# Refining a minibinder against an IS200-like transposase

The target, a bacterial transposase IS200-like domain-containing protein: MPYISIWIHLIWTTKNRQPYLQKNIRSKVFHHIRGNALAKGINLIFINGVENHAHSLILLKVNQNIADVAKLLKGESSHWINKHKLIKYNFDWQDDYIAISINKAQVKRVIEYIKHQEIHHQKESLSEECQKFSDKN

The starting binder, 94 residues long: DKAKRKIKLELLADAKENLEAMLAKFDPDEIYDALKLLDKYLDKLDDDDDDDDDDDDDDDDEKIIDKFYEELDEIIDSIFFDKAMDEFDDDDDD

The predicted pose of the binder on its target:
């Protein structure tokens, strides 16, 4: 069996950055995403977010690609949100996502960053955060 | 009404199913604390559904479910965080 160590910081947003993921909603959504990831064999190491976007850390398995992982996590969760009418309007994620490879030495720092998302976004917009990741890569 | 109650029960059933799936990957004792939490809140929903049929019942049930997920999120977030940190702390043999 091959050894691989491919860590992806995966970021995605609600459609048009609408603030649909209030705390009471996103607790339900993230718990469902964790369960779906387990059922689909996706190594979802950590997930958190704020009202208009989510951060996750993915450890890819052999024969997985990040596009399929993002599609599985985003597509199933939007369907589940709408099926259970968690949001008054029809919910969708933005089609785009950001996937940034990180090395193993960065993993703890990225998990801490994901855990503390509400604090980060008190002082920084989503656009500023995305630019930082683009500049560093 | 019955449709709103069905949706609430389906949310809690989803939470239970996900917790039971976590027993295969995580320490059972940590997950059992979350399952006990779920049972506590299921009992609260049974006790509180005998009020009037005004909007108070729906608001109380929604607050109970929101509170459950808030407490669940703290437990599960800590379990995921601790497992992730333990796996990478064990790799400091160099």
């Amino acid at each position: 069996m091959p050894y691989i160590s491919i860590w992806i910081h995966l970021i995605w947003t609600t459609k048009n950055r609408q603030p649909y993921l209030q705390k009471n909603i996103r607790s339900k959504v993230f718990h469902h995403i964790r369960g779906n990831a387990l059922a689909k064999g996706i190594n979802l190491i950590f997930i958190n977010g704020v009202e208009n976007h989510a951060h996750s850390l993915i450890l890819l398995k052999v024969n997985q690609n990040i596009a399929d992982v993002a599609k599985l996590l985003k597509g199933e969760s939007s369907h589940w949100i709408n099926k259970h009418k968690l949001i008054k309007y029809n919910f969708d994620w933005q089609d785009d996502y950001i996937a940034i490879s990180i090395n193993k030495a960065q993993v703890k720092r990225v998990i801490e960053y994901i855990k503390h998302q509400e604090i980060h976004h008190q002082k920084e917009s989503l656009s500023e955060e995305c630019q930082k990741f683009s500049d560093k890569n | 009404d019955k449709a709103k109650r069905k949706i609430k029960l389906e949310l809690l059933a989803d939470a239970k199913e996900n917790l039971e799936a976590m027993l295969a990957k995580f320490d059972p004792d940590e997950i059992y604390d979350a399952l006990k939490l779920l049972d506590k809140y299921l009992d609260k929903l049974d006790d509180d559904d005998d009020d009037d049929d005004d909007d108070d019942d729906d608001d109380d049930d929604e607050k109970i479910i929101d509170k459950f997920y808030e407490e669940l999120d703290e437990i599960i977030d800590s379990i995921f965080f601790d497992k992730a940190m333990d796996e990478f702390d064990d790799d400091d043999d160099d």

Binder helix 1 lies against the target's H31, H32, W80 and H84. Helix 3 runs from the target's N24 and K28, past R34 and the strand residue F46, to the helix spanning K104 to K115. All structures and outcomes here are computed, not measured.

Each step changes binder residues in the running best, and the changes carry forward only if predicted binding improves.

## Step 1: L11F+I65V

With L11F+I65V, the binder is predicted to grip the target far worse. Binder L11 nestles against the target's W80, H84 and L86, while I65 only grazes target K28. The variant has no reliable pose, so its contacts are unknown. A rigid phenylalanine may not fit where leucine does, though the valine could also matter.

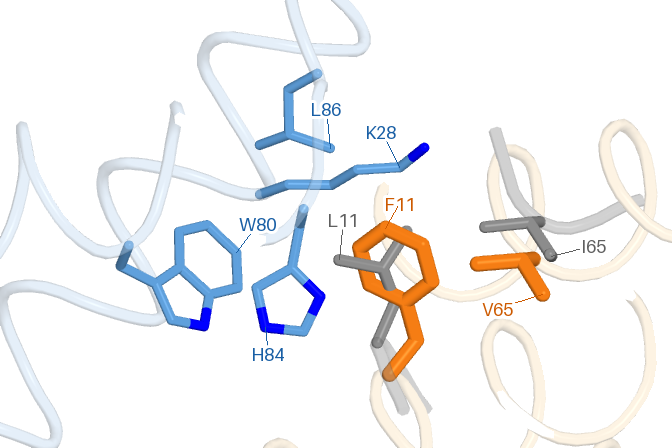
L11F+I65V near target K28, W80, H84 and L86, with old side chains gray, new ones orange and target residues blue. Dashes in these pictures mark polar contacts in a single prediction; the text counts only contacts that most of the models share.

## Step 2: D14T+D91N

D14T+D91N is likely a much looser binder than the running best, and it cannot be placed with confidence. Binder D14 hydrogen-bonds to target H32 and touches W80, whereas D91 has no stable partner. Both changes remove a negative charge, and threonine may be a poor substitute for the carboxylate beside H32.

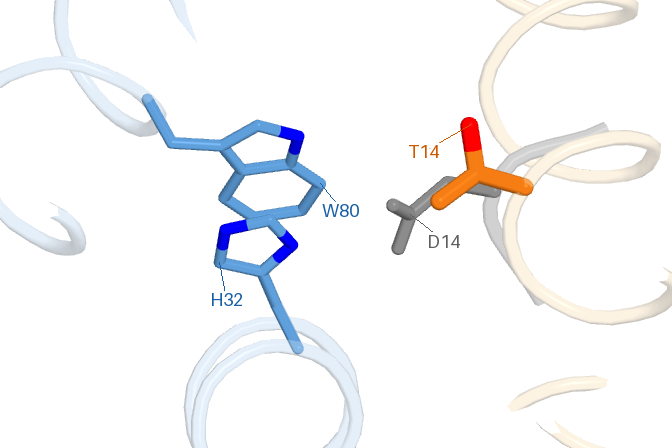
D14T beside target H32 and W80.

## Step 3: F81Y+D89K

If F81Y+D89K is made, binding is likely to be comparable. Binder Y81 keeps phenylalanine's contacts with target F46, I111, E112 and K115, and its hydroxyl adds a hydrogen bond to E112. Meanwhile, D89K gives up a salt bridge to target K108, and binder M85 loses touch with E112. Gain and loss may cancel, and neither change is kept.

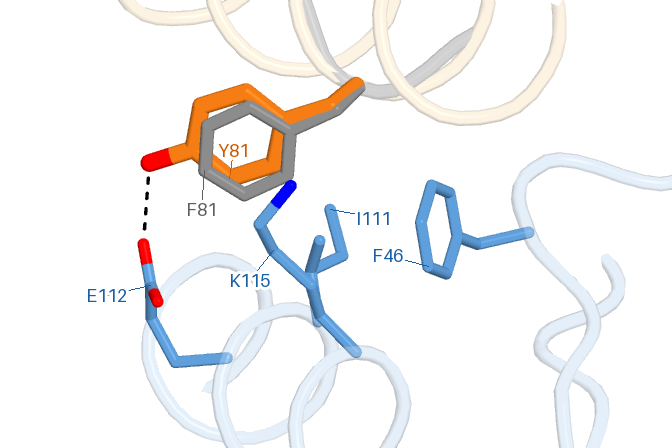
F81Y among target F46, I111, E112 and K115.

## Step 4: D14R+A15D

With D14R+A15D, the predicted grip is far weaker, and no dependable pose emerges. Arginine puts a long, positive side chain where binder D14 bonds to target H32. Binder A15 sits close enough to target H31 for a backbone hydrogen bond, so aspartate there may be crowded.

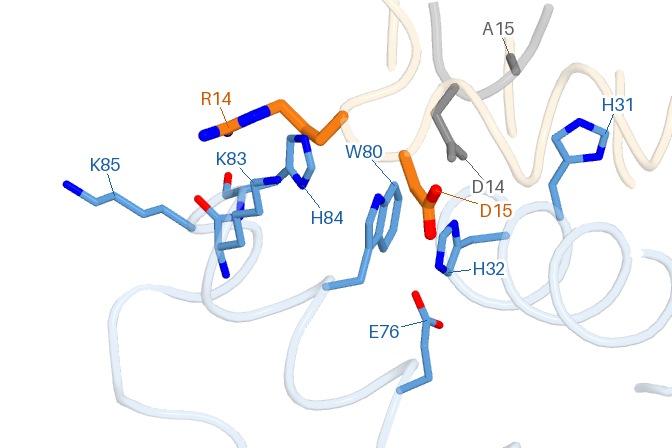
D14R+A15D overlaid on the running best's pose, near target H31, H32, W80 and H84.

## Step 5: E10Q+F88N

E10Q+F88N probably binds far more loosely than the running best, and its placement is uncertain. Binder E10 only brushes target H84, but F88 rests on target W7, K104 and V107. Small, polar asparagine would plausibly cover that largely nonpolar patch badly.

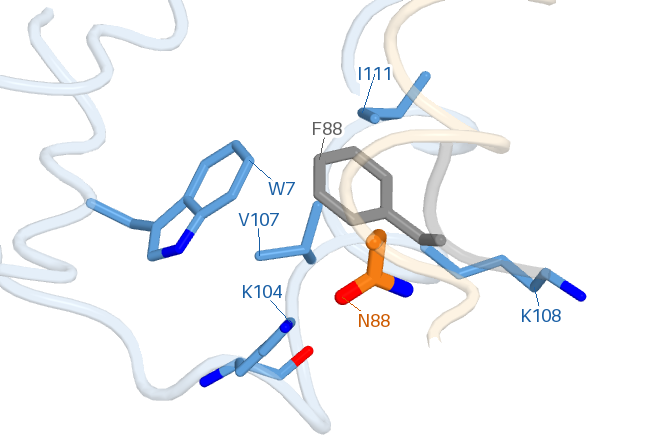
F88N facing target W7, K104 and V107.

## Step 6: N18T+Y69F+D77A

Making N18T+Y69F+D77A is likely to leave binding much poorer. Binder N18 meets target H31 and G35, Y69 lies across target S27, K28 and H31, and D77 forms salt bridges with target R34 and K115. Each replacement removes something: an amide, a hydroxyl or a charge. Without a trustworthy pose, their effects cannot be separated.

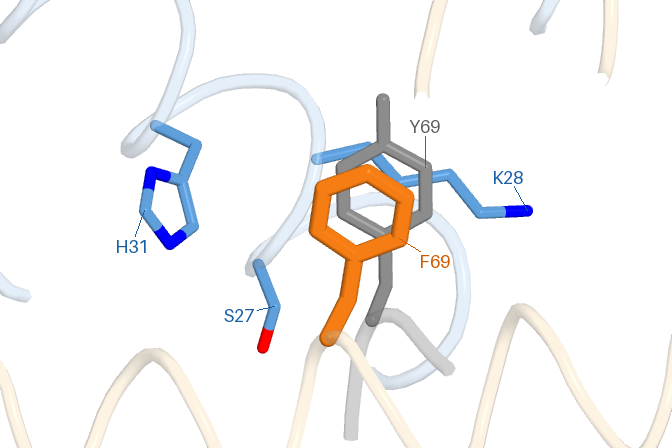
Y69F against target S27, K28 and H31.

## Step 7: D66Q+D77V

With D66Q+D77V, the modelled hold on the target is far worse, and the pose is unresolved. Binder D66 hydrogen-bonds to target N24 and pairs with K28, so together the changes remove the acids serving target K28, R34 and K115. Valine, short and ill-suited to helices, may offer little in return.

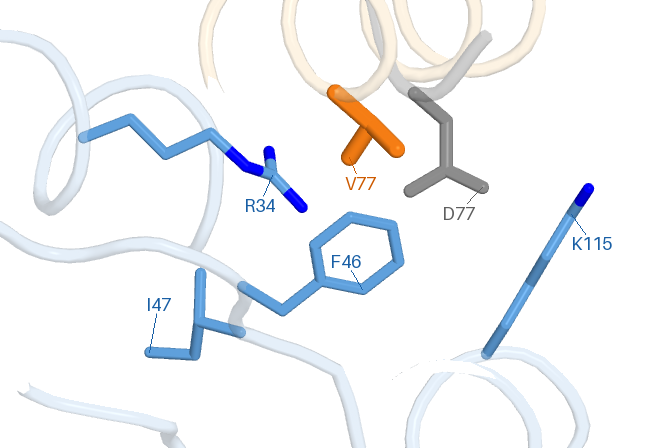
D77V near target R34, F46 and K115.

## Step 8: D14E+Y69F+F88L

D14E+Y69F+F88L is likely on par with the running best. Binder E14 keeps the hydrogen bond to target H32 and adds one to W80, while F69 and L88 retain their predecessors' partners. Elsewhere, binder D73 gains a hydrogen bond to target S27.

On the other side, binder L11, A15 and M22 lose their links to target L86, H31 and L38, respectively, and binder K25 nears the like-charged target K61. These conservative changes seem tolerated together, but the starting design stays.

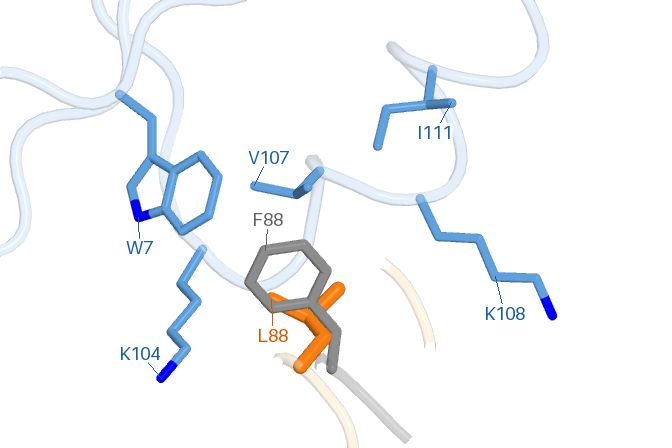
F88L by target W7, K104 and V107.

## Step 9: A15D+A84M+D91E

If A15D+A84M+D91E is introduced, far poorer binding is expected, with no credible pose. Binder A84 lightly touches target I45 and I111, and may have no room for methionine. D91E lengthens a residue with no steady contact. A15D again accompanies a large drop, consistent with tight space at target H31.

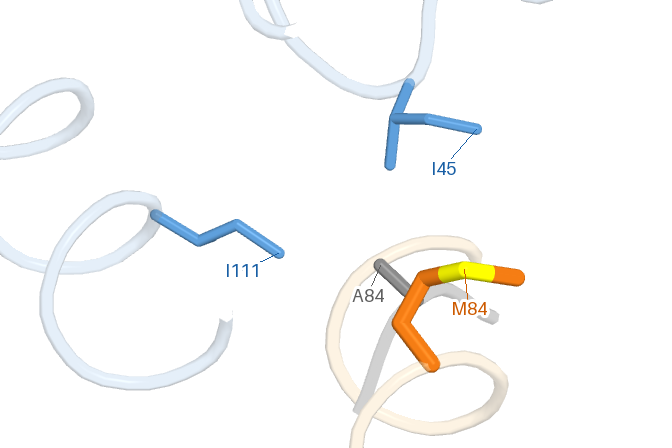
A84M next to target I45 and I111.

## Step 10: I7L+A84M+M85I

With I7L+A84M+M85I, the binder is computed to grip far worse and finds no convincing position. Binder I7 leans on target H84, and M85 lies along target K108, I111 and E112. Branched isoleucine may lack methionine's reach, and A84M remains a suspect, though it is never tested alone.

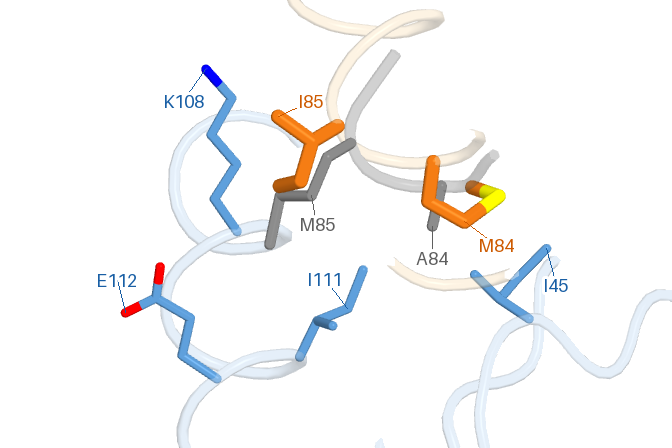
M85I and A84M near target I45, K108, I111 and E112.

## Step 11: I7V+D73N

I7V+D73N is likely much looser than the running best. Binder V7 still touches target H84, but N73 reduces the salt bridge with target R34 to a hydrogen bond. Binder A15 also loses its backbone bond to target H31. The results suggest that a negative charge suits this spot beside the arginine.

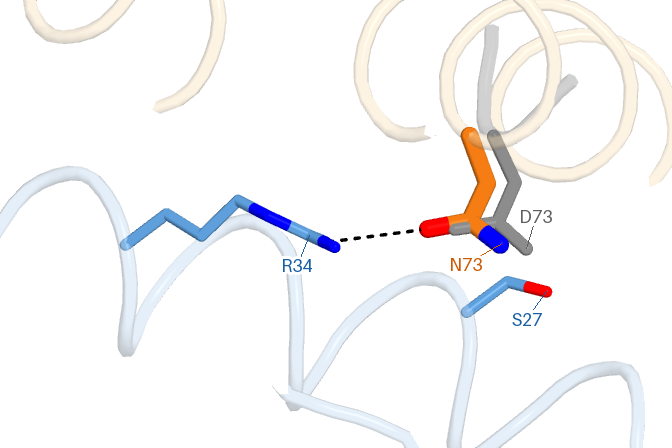
D73N beside target S27 and R34.

## Step 12: E10Q+F81M

Once E10Q+F81M is made, binding is likely to be far poorer. Binder Q10 skims target H84 as before, while M81 keeps target F46 and I111 but loses E112 and K115. Binder D73 swaps its salt bridge to target R34 for a hydrogen bond to S27, and the links from A15 to target H31 and from M85 to target E112 vanish. A broad ring seems to fill position 81 better than a slender chain.

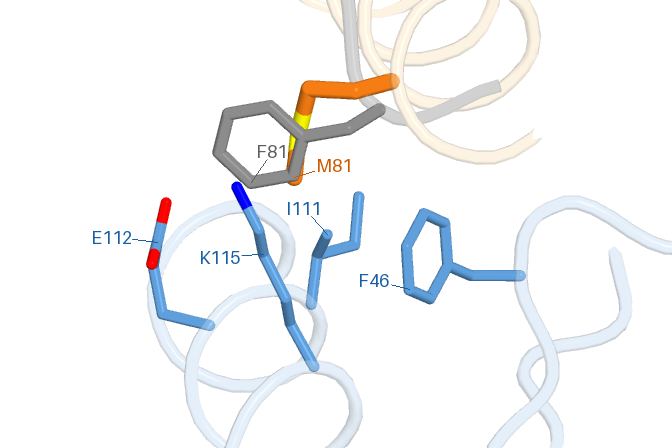
F81M among target F46, I111, E112 and K115.

## Step 13: N18D+L19R+D66E

With N18D+L19R+D66E, the predicted grip is much worse, and the model settles on no firm pose. Binder N18 and L19 both touch target H31, and placing two charges in that close packing may be costly. D66E preserves the charge facing target K28 but alters its reach.

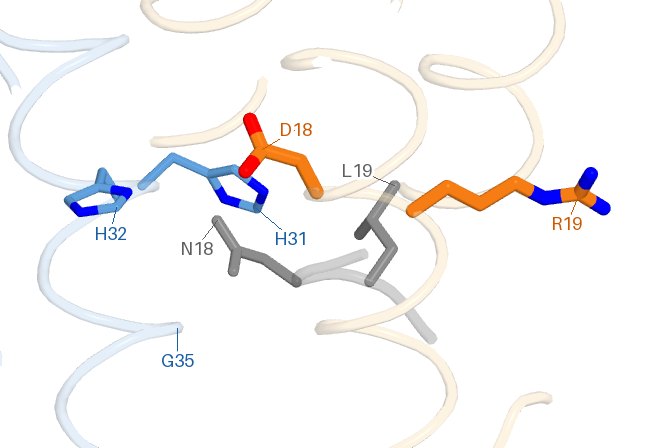
N18D+L19R overlaid on the running best's pose, near target H31, H32 and G35.

## Step 14: D77M+F88L

D77M+F88L is likely tighter than the running best, and both changes carry forward. Binder M77 surrenders the salt bridges to target R34 and K115, but keeps F46 and reaches N48. Binder L88 stays on target W7 and V107, trading K104 for K108, and E70 now meets target K23 and N24.

Position 77 evidently need not be charged. Methionine may span the strand surface better than alanine or valine, although the gain belongs to the pair of changes.

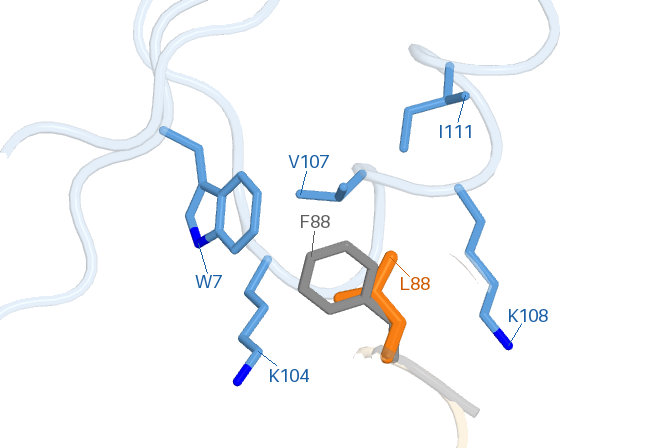
F88L near target W7, V107 and K108.

## Step 15: E70M+I76Y+F80L

If E70M+I76Y+F80L is added, binding is likely to be much poorer than in the new running best. Binder M70 keeps target K23 and N24, Y76 adds target H31 to its R34 contact, and L80 holds target F46 but leaves R34.

Binder L88 regains target K104, yet L19, M22 and D73 stop packing against target H31, R34 and S27, respectively. The bulky tyrosine may displace its neighbors while the smaller leucine leaves a gap.

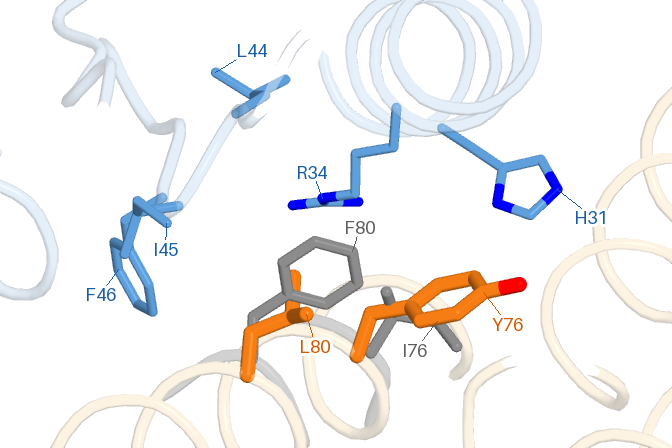
F80L and I76Y around target H31, R34 and F46.

## Step 16: I7Q+D73E+F81Y

With I7Q+D73E+F81Y, the binder is predicted to grip the target better, and all three changes are kept. Binder Q7 stays peripheral, brushing target H84 and K85. Binder E73 leaves target S27 but maintains the R34 salt bridge, and Y81 again adds a hydrogen bond to target E112.

Binder M77 reaches target K115 and L88 reaches K104, while E70 loses target N24. The tyrosine's bond, this time without D89K, may help, but its contribution is not isolated.

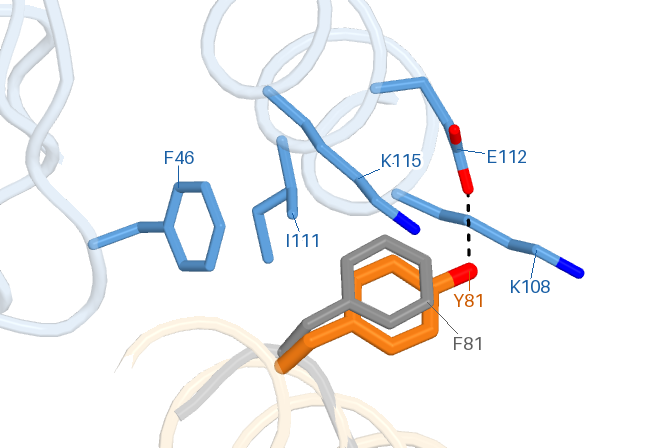
F81Y with target F46, I111, E112 and K115.

## The resulting design

The best design overall carries I7Q+D73E+D77M+F81Y+F88L. It has a confidently modelled interface and is predicted to bind better than the start.

Its sequence: DKAKRKQKLELLADAKENLEAMLAKFDPDEIYDALKLLDKYLDKLDDDDDDDDDDDDDDDDEKIIDKFYEELEEIIMSIFYDKAMDELDDDDDD

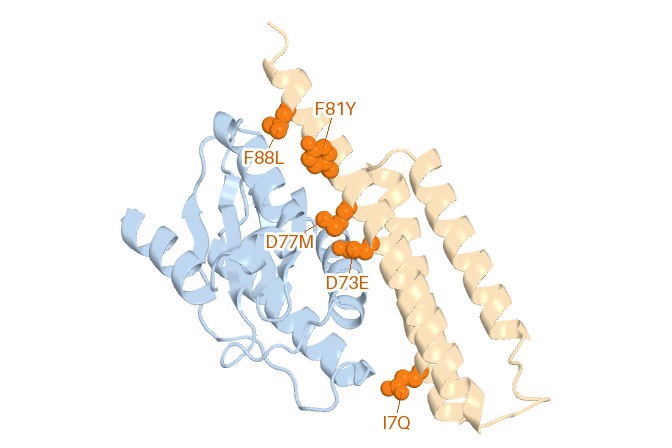
The final complex, with the target pale blue, the binder pale orange and the changed side chains as orange spheres.

## What this target wants

On binder helix 1, the predictions favor leucine at 11 against target W80, an acid at 14 for target H32, and a compact A15 with neutral N18 and L19 around target H31.

On helix 3, they favor D66 for target N24 and K28, an aromatic ring at 69, and an acid at 73 for target R34, flanked by I76 and F80. Further along, they favor methionine at 77 over target F46, an aromatic ring at 81, where tyrosine can bond to target E112, M85 against target I111, and a sizeable hydrophobic residue at 88 on target V107.

They argue against new charges near target H31, extra bulk at binder positions 11, 76 and 84, neutralizing 73, and shrinking 80 or 81 to a non-aromatic side chain. Short residues at 77 and a polar one at 88 also appear unfavorable. Because every step combines changes, each preference is an inference.